Q: A tryptophan sits at the heart of this site, on a reverse transcriptase zinc-binding domain-containing protein from Lichtheimiaceae.

The target's sequence is: MFSAGRNLWFRAVHRTLPTSQRLHELIPEHHATNICQLCHTTIDSSSHFLFSCPVRWSVWTHTWGSIFLCEPDERNLLQVIMDLRWDLIPTHAFVEYTNVIQGTLLALWRSYWNLIFNNHPFDPIQVSRSALNIIHSLQAPSDD

The starting 63-residue minibinder is: SLREKFERYDRQLTDLTIEASRALRAAADAEGDDGDDGRRKRRRARRLAERLSDLWVEAFSSF

Predicted starting complex, target first:
């Protein structure tokens, strides 16, 4: 179902991720280094941004563990997000899982840019608490 | 400015995330409704989920 179009989309996203490497290339006056500003140990390539950054992954494991009481499967989670493999999510909990995924993405997005624009430290425990606040607001019953 | 661009995407992503979440719940609550209303809710949920994915791609690529 997610064929050649999905593969092209996945490669496009990889090339356009706002990694420190990319930002260093595009706006060097605001990004003096291409080293990951979260882990401070490697060049923040697209691969590092998606798969290898331990700081981002700890946000996922803390948030997911708080809601589902288990660790997420990293590969399946990234396939859902990047390859649109929504079929990997259990049908009986589809809404709950998608709320966790979207709330975590929002928290990661906000906290990354808050570090970049405001020098606010990216603390994965605090970021996961932010994610949980968003997720809980998504889970609130509709008055409709 | 980059901050203003970030703030615009943050608002759009937040609003669309809420809207998509509500549409997904409405479609889930209509499970088994094969009528026009049930089909409409499932189509809306799919459309909003796709728009949210597209908005993330746009937000990631705009900086």
């Amino acid at each position: 179902m997610f064929s050649a179009g999905r593969n092209l989309w996945f490669r496009a996203v990889h090339r356009t991720l706002p990694t420190s490497q990319r930002l260093h290339e595009l706006i060097p006056e605001h990004h003096a280094t291409n080293i990951c500003q979260l882990c401070h140990t490697t060049i923040d390539s697209s691969s590092h941004f998606l798969f290898s950054c331990p700081v981002r992954w700890s946000v996922w494991t803390h948030t997911w563990g708080s809601i589902f009481l288990c660790e997420p499967d990293e590969r399946n989670l990234l396939q859902v997000i990047m390859d649109l493999r929504w079929d990997l999510i259990p049908t009986h909990a589809f809404v709950e899982y998608t709320n966790v995924i979207q709330g975590t993405l929002l928290a990661l997005w906000r906290s990354y840019w808050n570090l970049i624009f405001n020098n606010h430290p990216f603390d994965p425990i605090q970021v996961s608490r932010s994610a949980l606040n968003i997720i809980h607001s998504l889970q609130a019953p509709s008055d409709d | 400015s980059l901050r203003e661009k970030f703030e615009r995407y943050d608002r759009q992503l937040t609003d669309l995330t809420i809207e998509a979440s509500r549409a997904l719940r409405a479609a889930a609550d209509a499970e088994g409704d094969d009528g026009d209303d049930g089909r409409r809710k499932r189509r809306r949920a799919r459309r909003l989920a796709e728009r949210l994915s597209d908005l993330w791609v746009e937000a990631f690529s705009s900086f």

How do they meet?

A: Two binder helices gather around that tryptophan, the target's W109. All structures and changes in binding here are computed, not measured.

Q: The first round is R25L. Binder R25, on helix 1, hydrogen-bonds to the backbone of target L138. Briefly, its effect on binding?

A: It is predicted to impair it, so R25 stays. No reliable pose emerges, but leucine's side chain cannot supply that hydrogen bond.

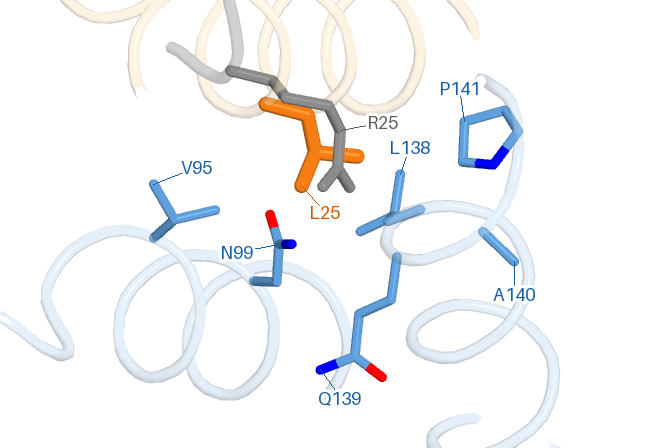
R25L near target L138 and Q139, with the old side chain gray, the new one orange and target residues blue. In every panel, a dashed line is a polar contact in that particular model; the text counts only contacts that most of the models share.

Q: On helix 2, binder V57 rests against target W9 and V13. Suppose V57F were introduced?

A: Predicted binding improves, and F57 is carried forward. It touches the same residues, and binder F63 gains a backbone hydrogen bond to target R22. The larger ring probably fills this hydrophobic patch better.

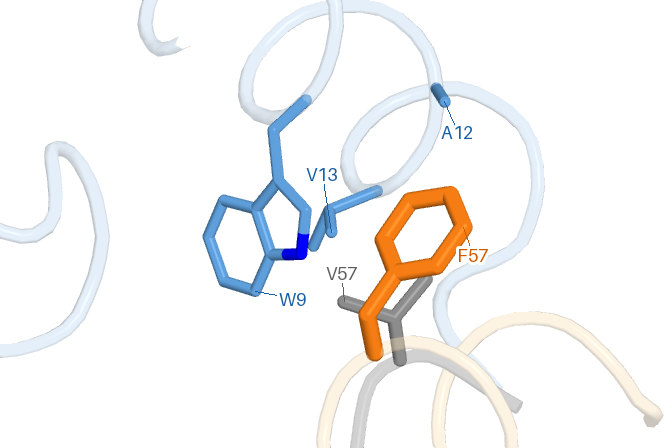
V57F beside target W9, A12 and V13.

Q: Binder T17, on helix 1, lies against target L138. Does binding get worse or better with T17H?

A: Far worse, by prediction. Histidine reaches target Q102 as well as L138, but binder L13 loses touch with target W109. The ring may push the helix out of place.

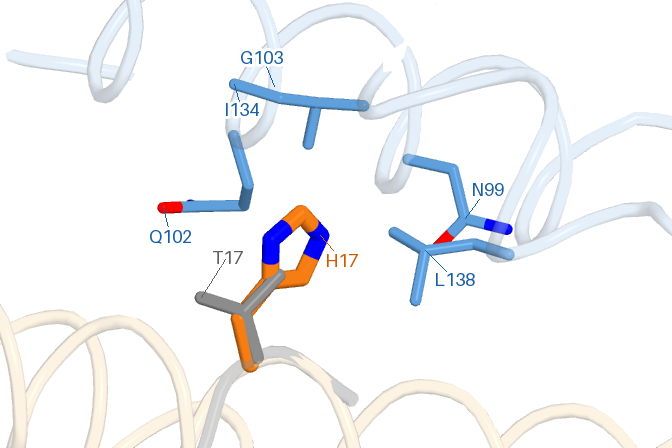
T17H among target N99, Q102 and L138.

Q: Binder R25 now hydrogen-bonds to the target backbone at L138 and Q139, and leans on Q139. Does R25F weaken or strengthen the grip?

A: It greatly weakens the modelled grip, leaving the pose uncertain. Both hydrophobic replacements lose, suggesting this spot needs a hydrogen-bond donor.

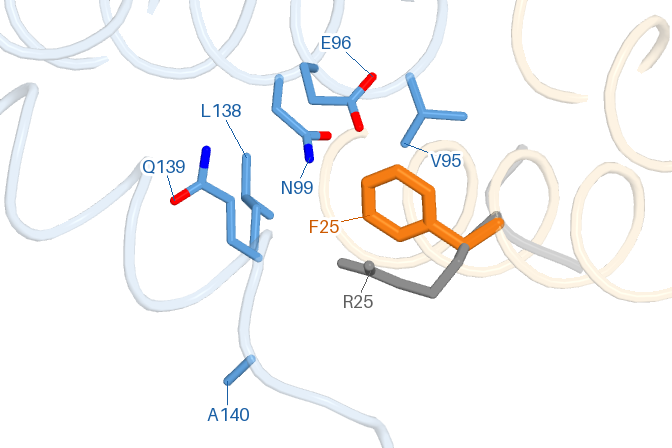
R25F laid onto the earlier design's pose, near target L138 and Q139.

Q: Binder F6, on helix 1, nestles among target W109, R110, W113 and F117. Does F6Y undermine the best design so far?

A: No, it is predicted to build on it, and Y6 is kept. Tyrosine retains the aromatic neighbours but leaves R110, while binder L24 picks up target T98. Its hydroxyl may suit a partly exposed edge, though the contacts don't clearly explain the gain.

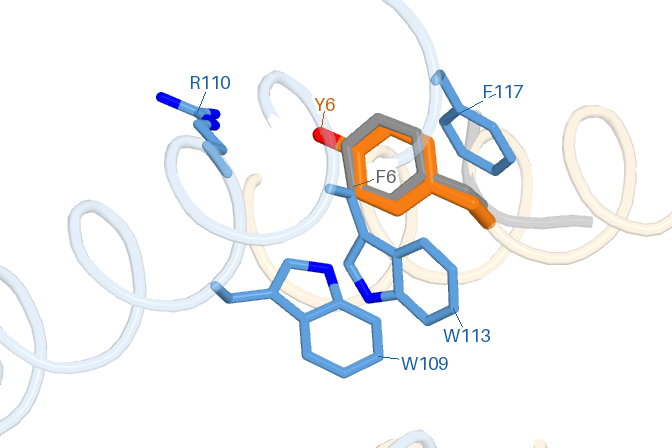
F6Y with target W109, R110, W113 and F117.

Q: Binder L52, on helix 2, presses against target Q102. In brief, L52A and binding?

A: Severely impaired in the prediction. Alanine hardly reaches Q102, and binder W56 loses its hydrogen bond to that residue. Leucine probably holds the glutamine in position for it.

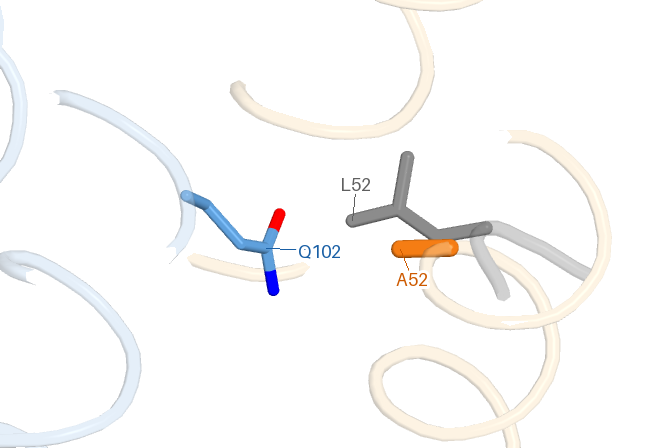
L52A beside target Q102.

Q: Binder R3, early in helix 1, touches target F117 and hydrogen-bonds to N118. What would happen with R3T?

A: Binding is expected to weaken sharply. Threonine still meets F117, but the N118 bond disappears, presumably because the side chain is too short.

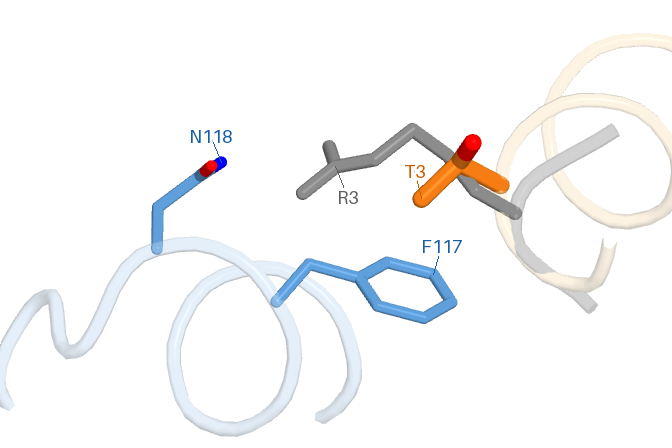
R3T with target F117 and N118.

Q: On helix 1, binder L24 contacts target F94 and T98. Is L24M better or worse?

A: Neither, in the model, so L24 stays. Methionine keeps both partners, although binder D10 packs less against target R110. Either hydrophobic side chain seems adequate.

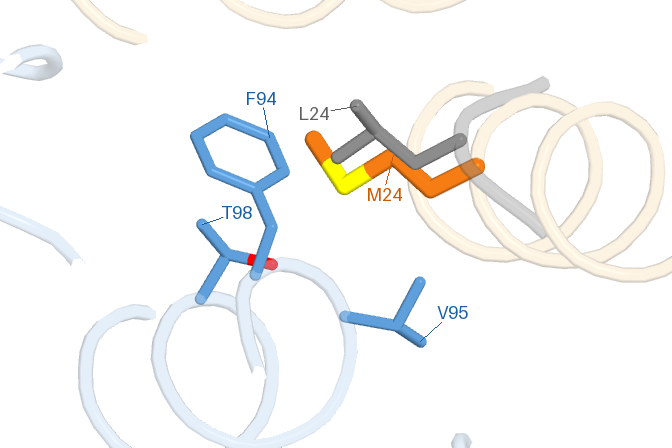
L24M near target F94, V95 and T98.

Q: That D10, on binder helix 1, lies against target R110 and forms a salt bridge with it. Does D10N loosen or tighten the grip?

A: The computed grip is essentially unchanged, and D10 remains. Asparagine hydrogen-bonds to R110 instead, suggesting that a neutral polar partner is enough.

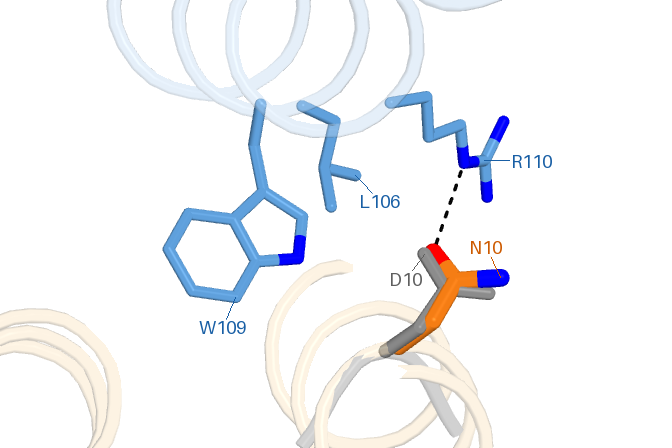
D10N with target L106, W109 and R110.

Q: Binder L2, at the start of helix 1, touches target F117. Does L2Q undermine the design?

A: No, it is predicted to keep pace, and L2 stays. Glutamine still meets F117, so this edge appears tolerant. Elsewhere, binder F60 gains target L50, while binder L24 and S53 lose target T98 and L84, respectively.

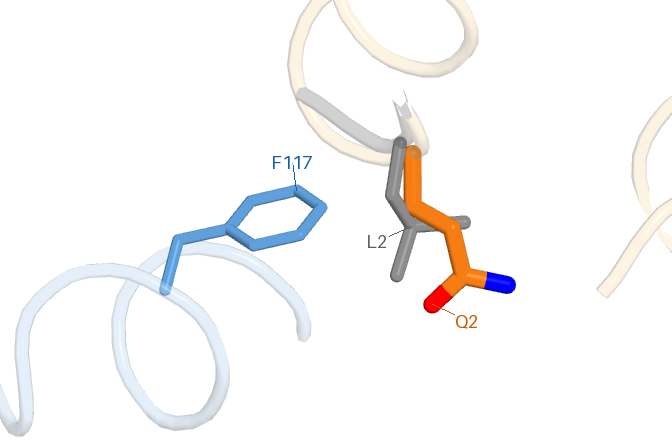
L2Q beside target F117, with the old binder laid onto the new pose.

Q: Binder F63, in the terminal loop, sits against target P18, W109 and W113. What does F63E do to binding?

A: It badly impairs predicted binding, and no dependable pose results. Placing a charge against those nonpolar rings is probably costly.

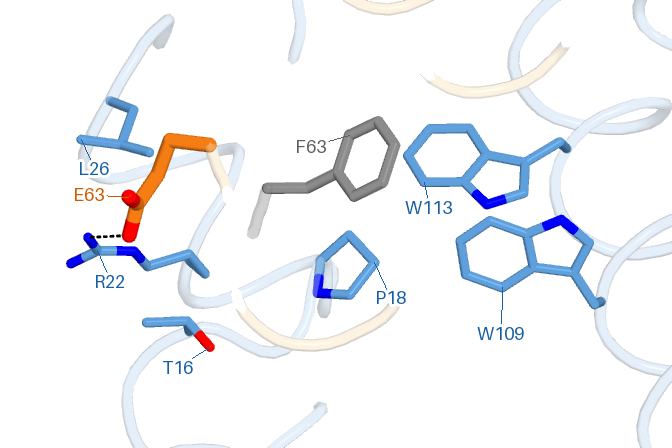
F63E near target P18, R22, W109 and W113.

Q: Suppose F63L were introduced against those same rings?

A: Little change is predicted, so F63 remains. Leucine loses target P18 but keeps W109 and W113. Together, these two rounds suggest that hydrophobicity matters more here than aromaticity.

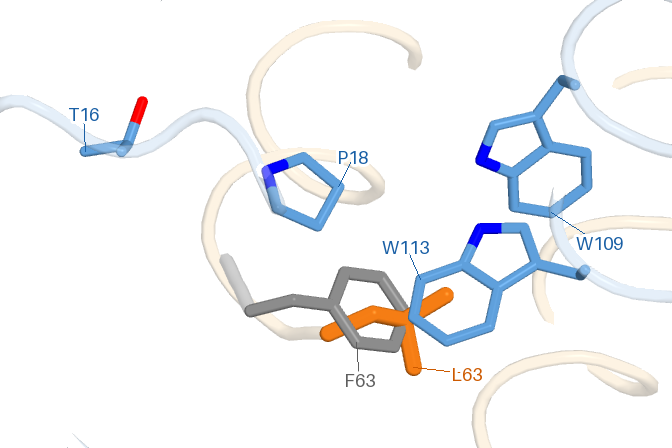
F63L with target P18, W109 and W113.

Q: Binder I18, on helix 1, only grazes target L138. Is binding worse or better with I18E?

A: Worse, according to the prediction. Glutamate is just as marginally in touch with L138, so the contacts don't explain the loss.

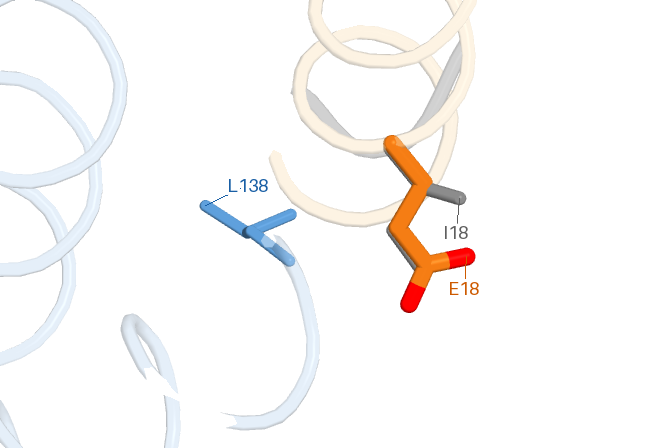
I18E beside target L138.

Q: Back at binder T17, against target L138, does T17Y weaken or strengthen the hold?

A: It weakens the predicted hold drastically, with no trustworthy pose to inspect. Since histidine also loses heavily, the space is probably too tight for a ring.

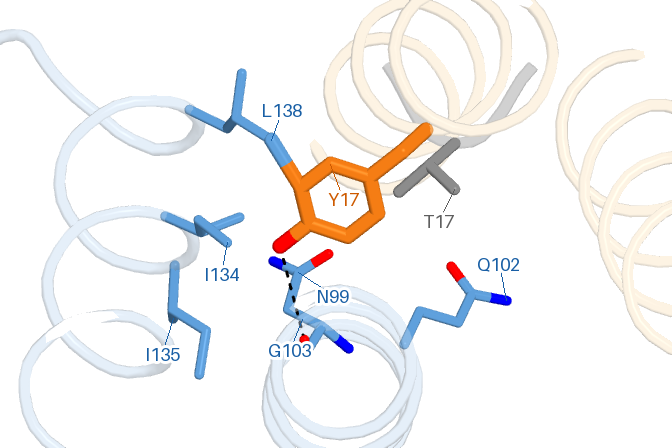
T17Y among target Q102, G103, I134 and L138.

Q: Binder W56, on helix 2, hydrogen-bonds to target Q102 and lies across L105, L106 and W109. Does W56F undermine what the design does well?

A: Yes, severely in the model, and the pose is unresolved. Phenylalanine is smaller and lacks the indole NH, so lost packing and the lost hydrogen bond could both contribute.

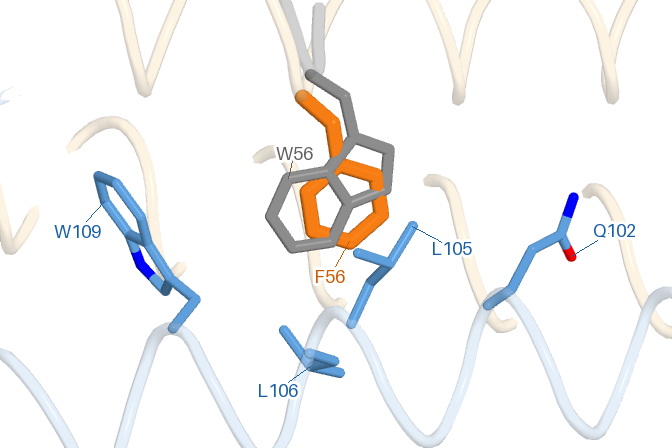
W56F with target Q102, L105, L106 and W109.

Q: Binder E50, on helix 2, touches target F2. Briefly, E50L and binding?

A: Predicted binding improves, and L50 joins the best design so far. Leucine settles against target W86 instead, while binder D10 and S53 lose packing with target R110 and L84, respectively. A nonpolar side chain likely suits this aromatic neighbourhood better than a carboxylate.

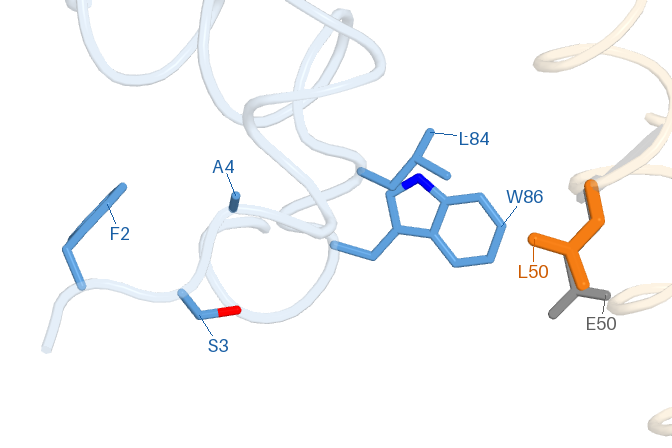
E50L near target F2, L84 and W86.

Q: Next door, binder A49 also touches target W86. What would happen with A49S?

A: Binding is expected to weaken, so A49 stays. Serine makes no lasting target contact, and binder L50 shifts from target W86 to F2. Binder D10 regains packing on target R110, and binder F63 a backbone hydrogen bond to target R22, without making up the loss. The hydroxyl may disturb the nonpolar fit around W86.

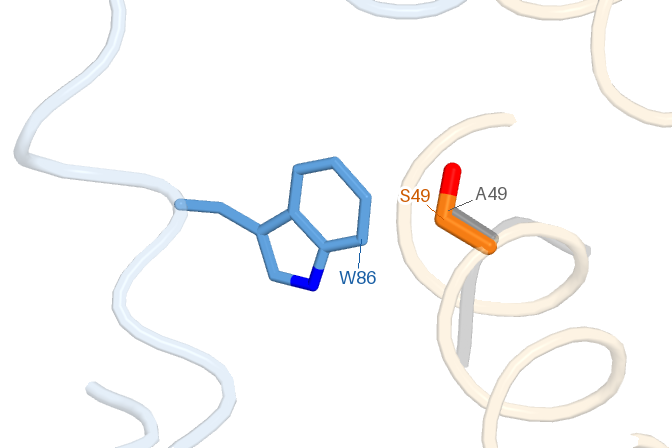
A49S beside target W86.

Q: Which design is best overall?

A: F6Y/E50L/V57F, which is predicted to bind far better than the start and has a confidently modelled interface.

Its sequence is: SLREKYERYDRQLTDLTIEASRALRAAADAEGDDGDDGRRKRRRARRLALRLSDLWFEAFSSF

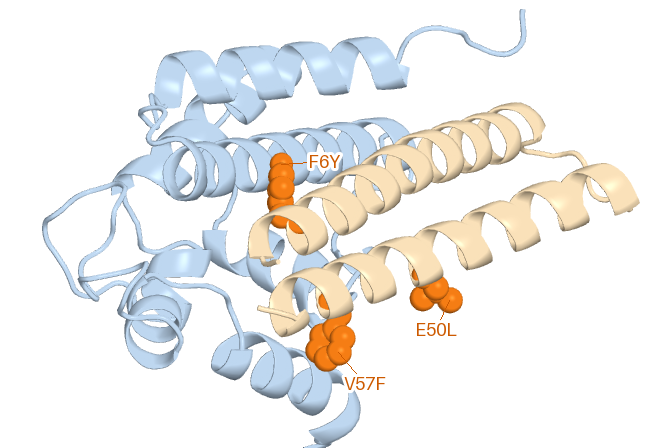
The whole final complex, with the target pale blue, the binder pale orange and the F6Y/E50L/V57F side chains as orange spheres.

Q: What does this target want from a binder?

A: The predictions favor a hydrophobic cluster around target W109 and W113, supplied by binder Y6, L13, W56, A59, F60 and F63. Tyrosine is preferred to phenylalanine at binder position 6, and leucine can serve at 63. Binder W56 and L52 appear to work together at target Q102. On the flanks, the models favor binder F57 against target V13, and binder A49 and L50 against target W86.

They also favor arginine at binder positions 3 and 25, probably for its long reach as a hydrogen-bond donor, although R25 is not among the final design's modelled contacts. Binder position 10 accepts aspartate or asparagine opposite target R110, position 24 leucine or methionine, and position 2 leucine or glutamine.

On the binder, the predictions argue against rings at 17, smaller side chains at 3, 52 or 56, hydrophobic replacements at 25, serine at 49, and glutamate at 18 or 63.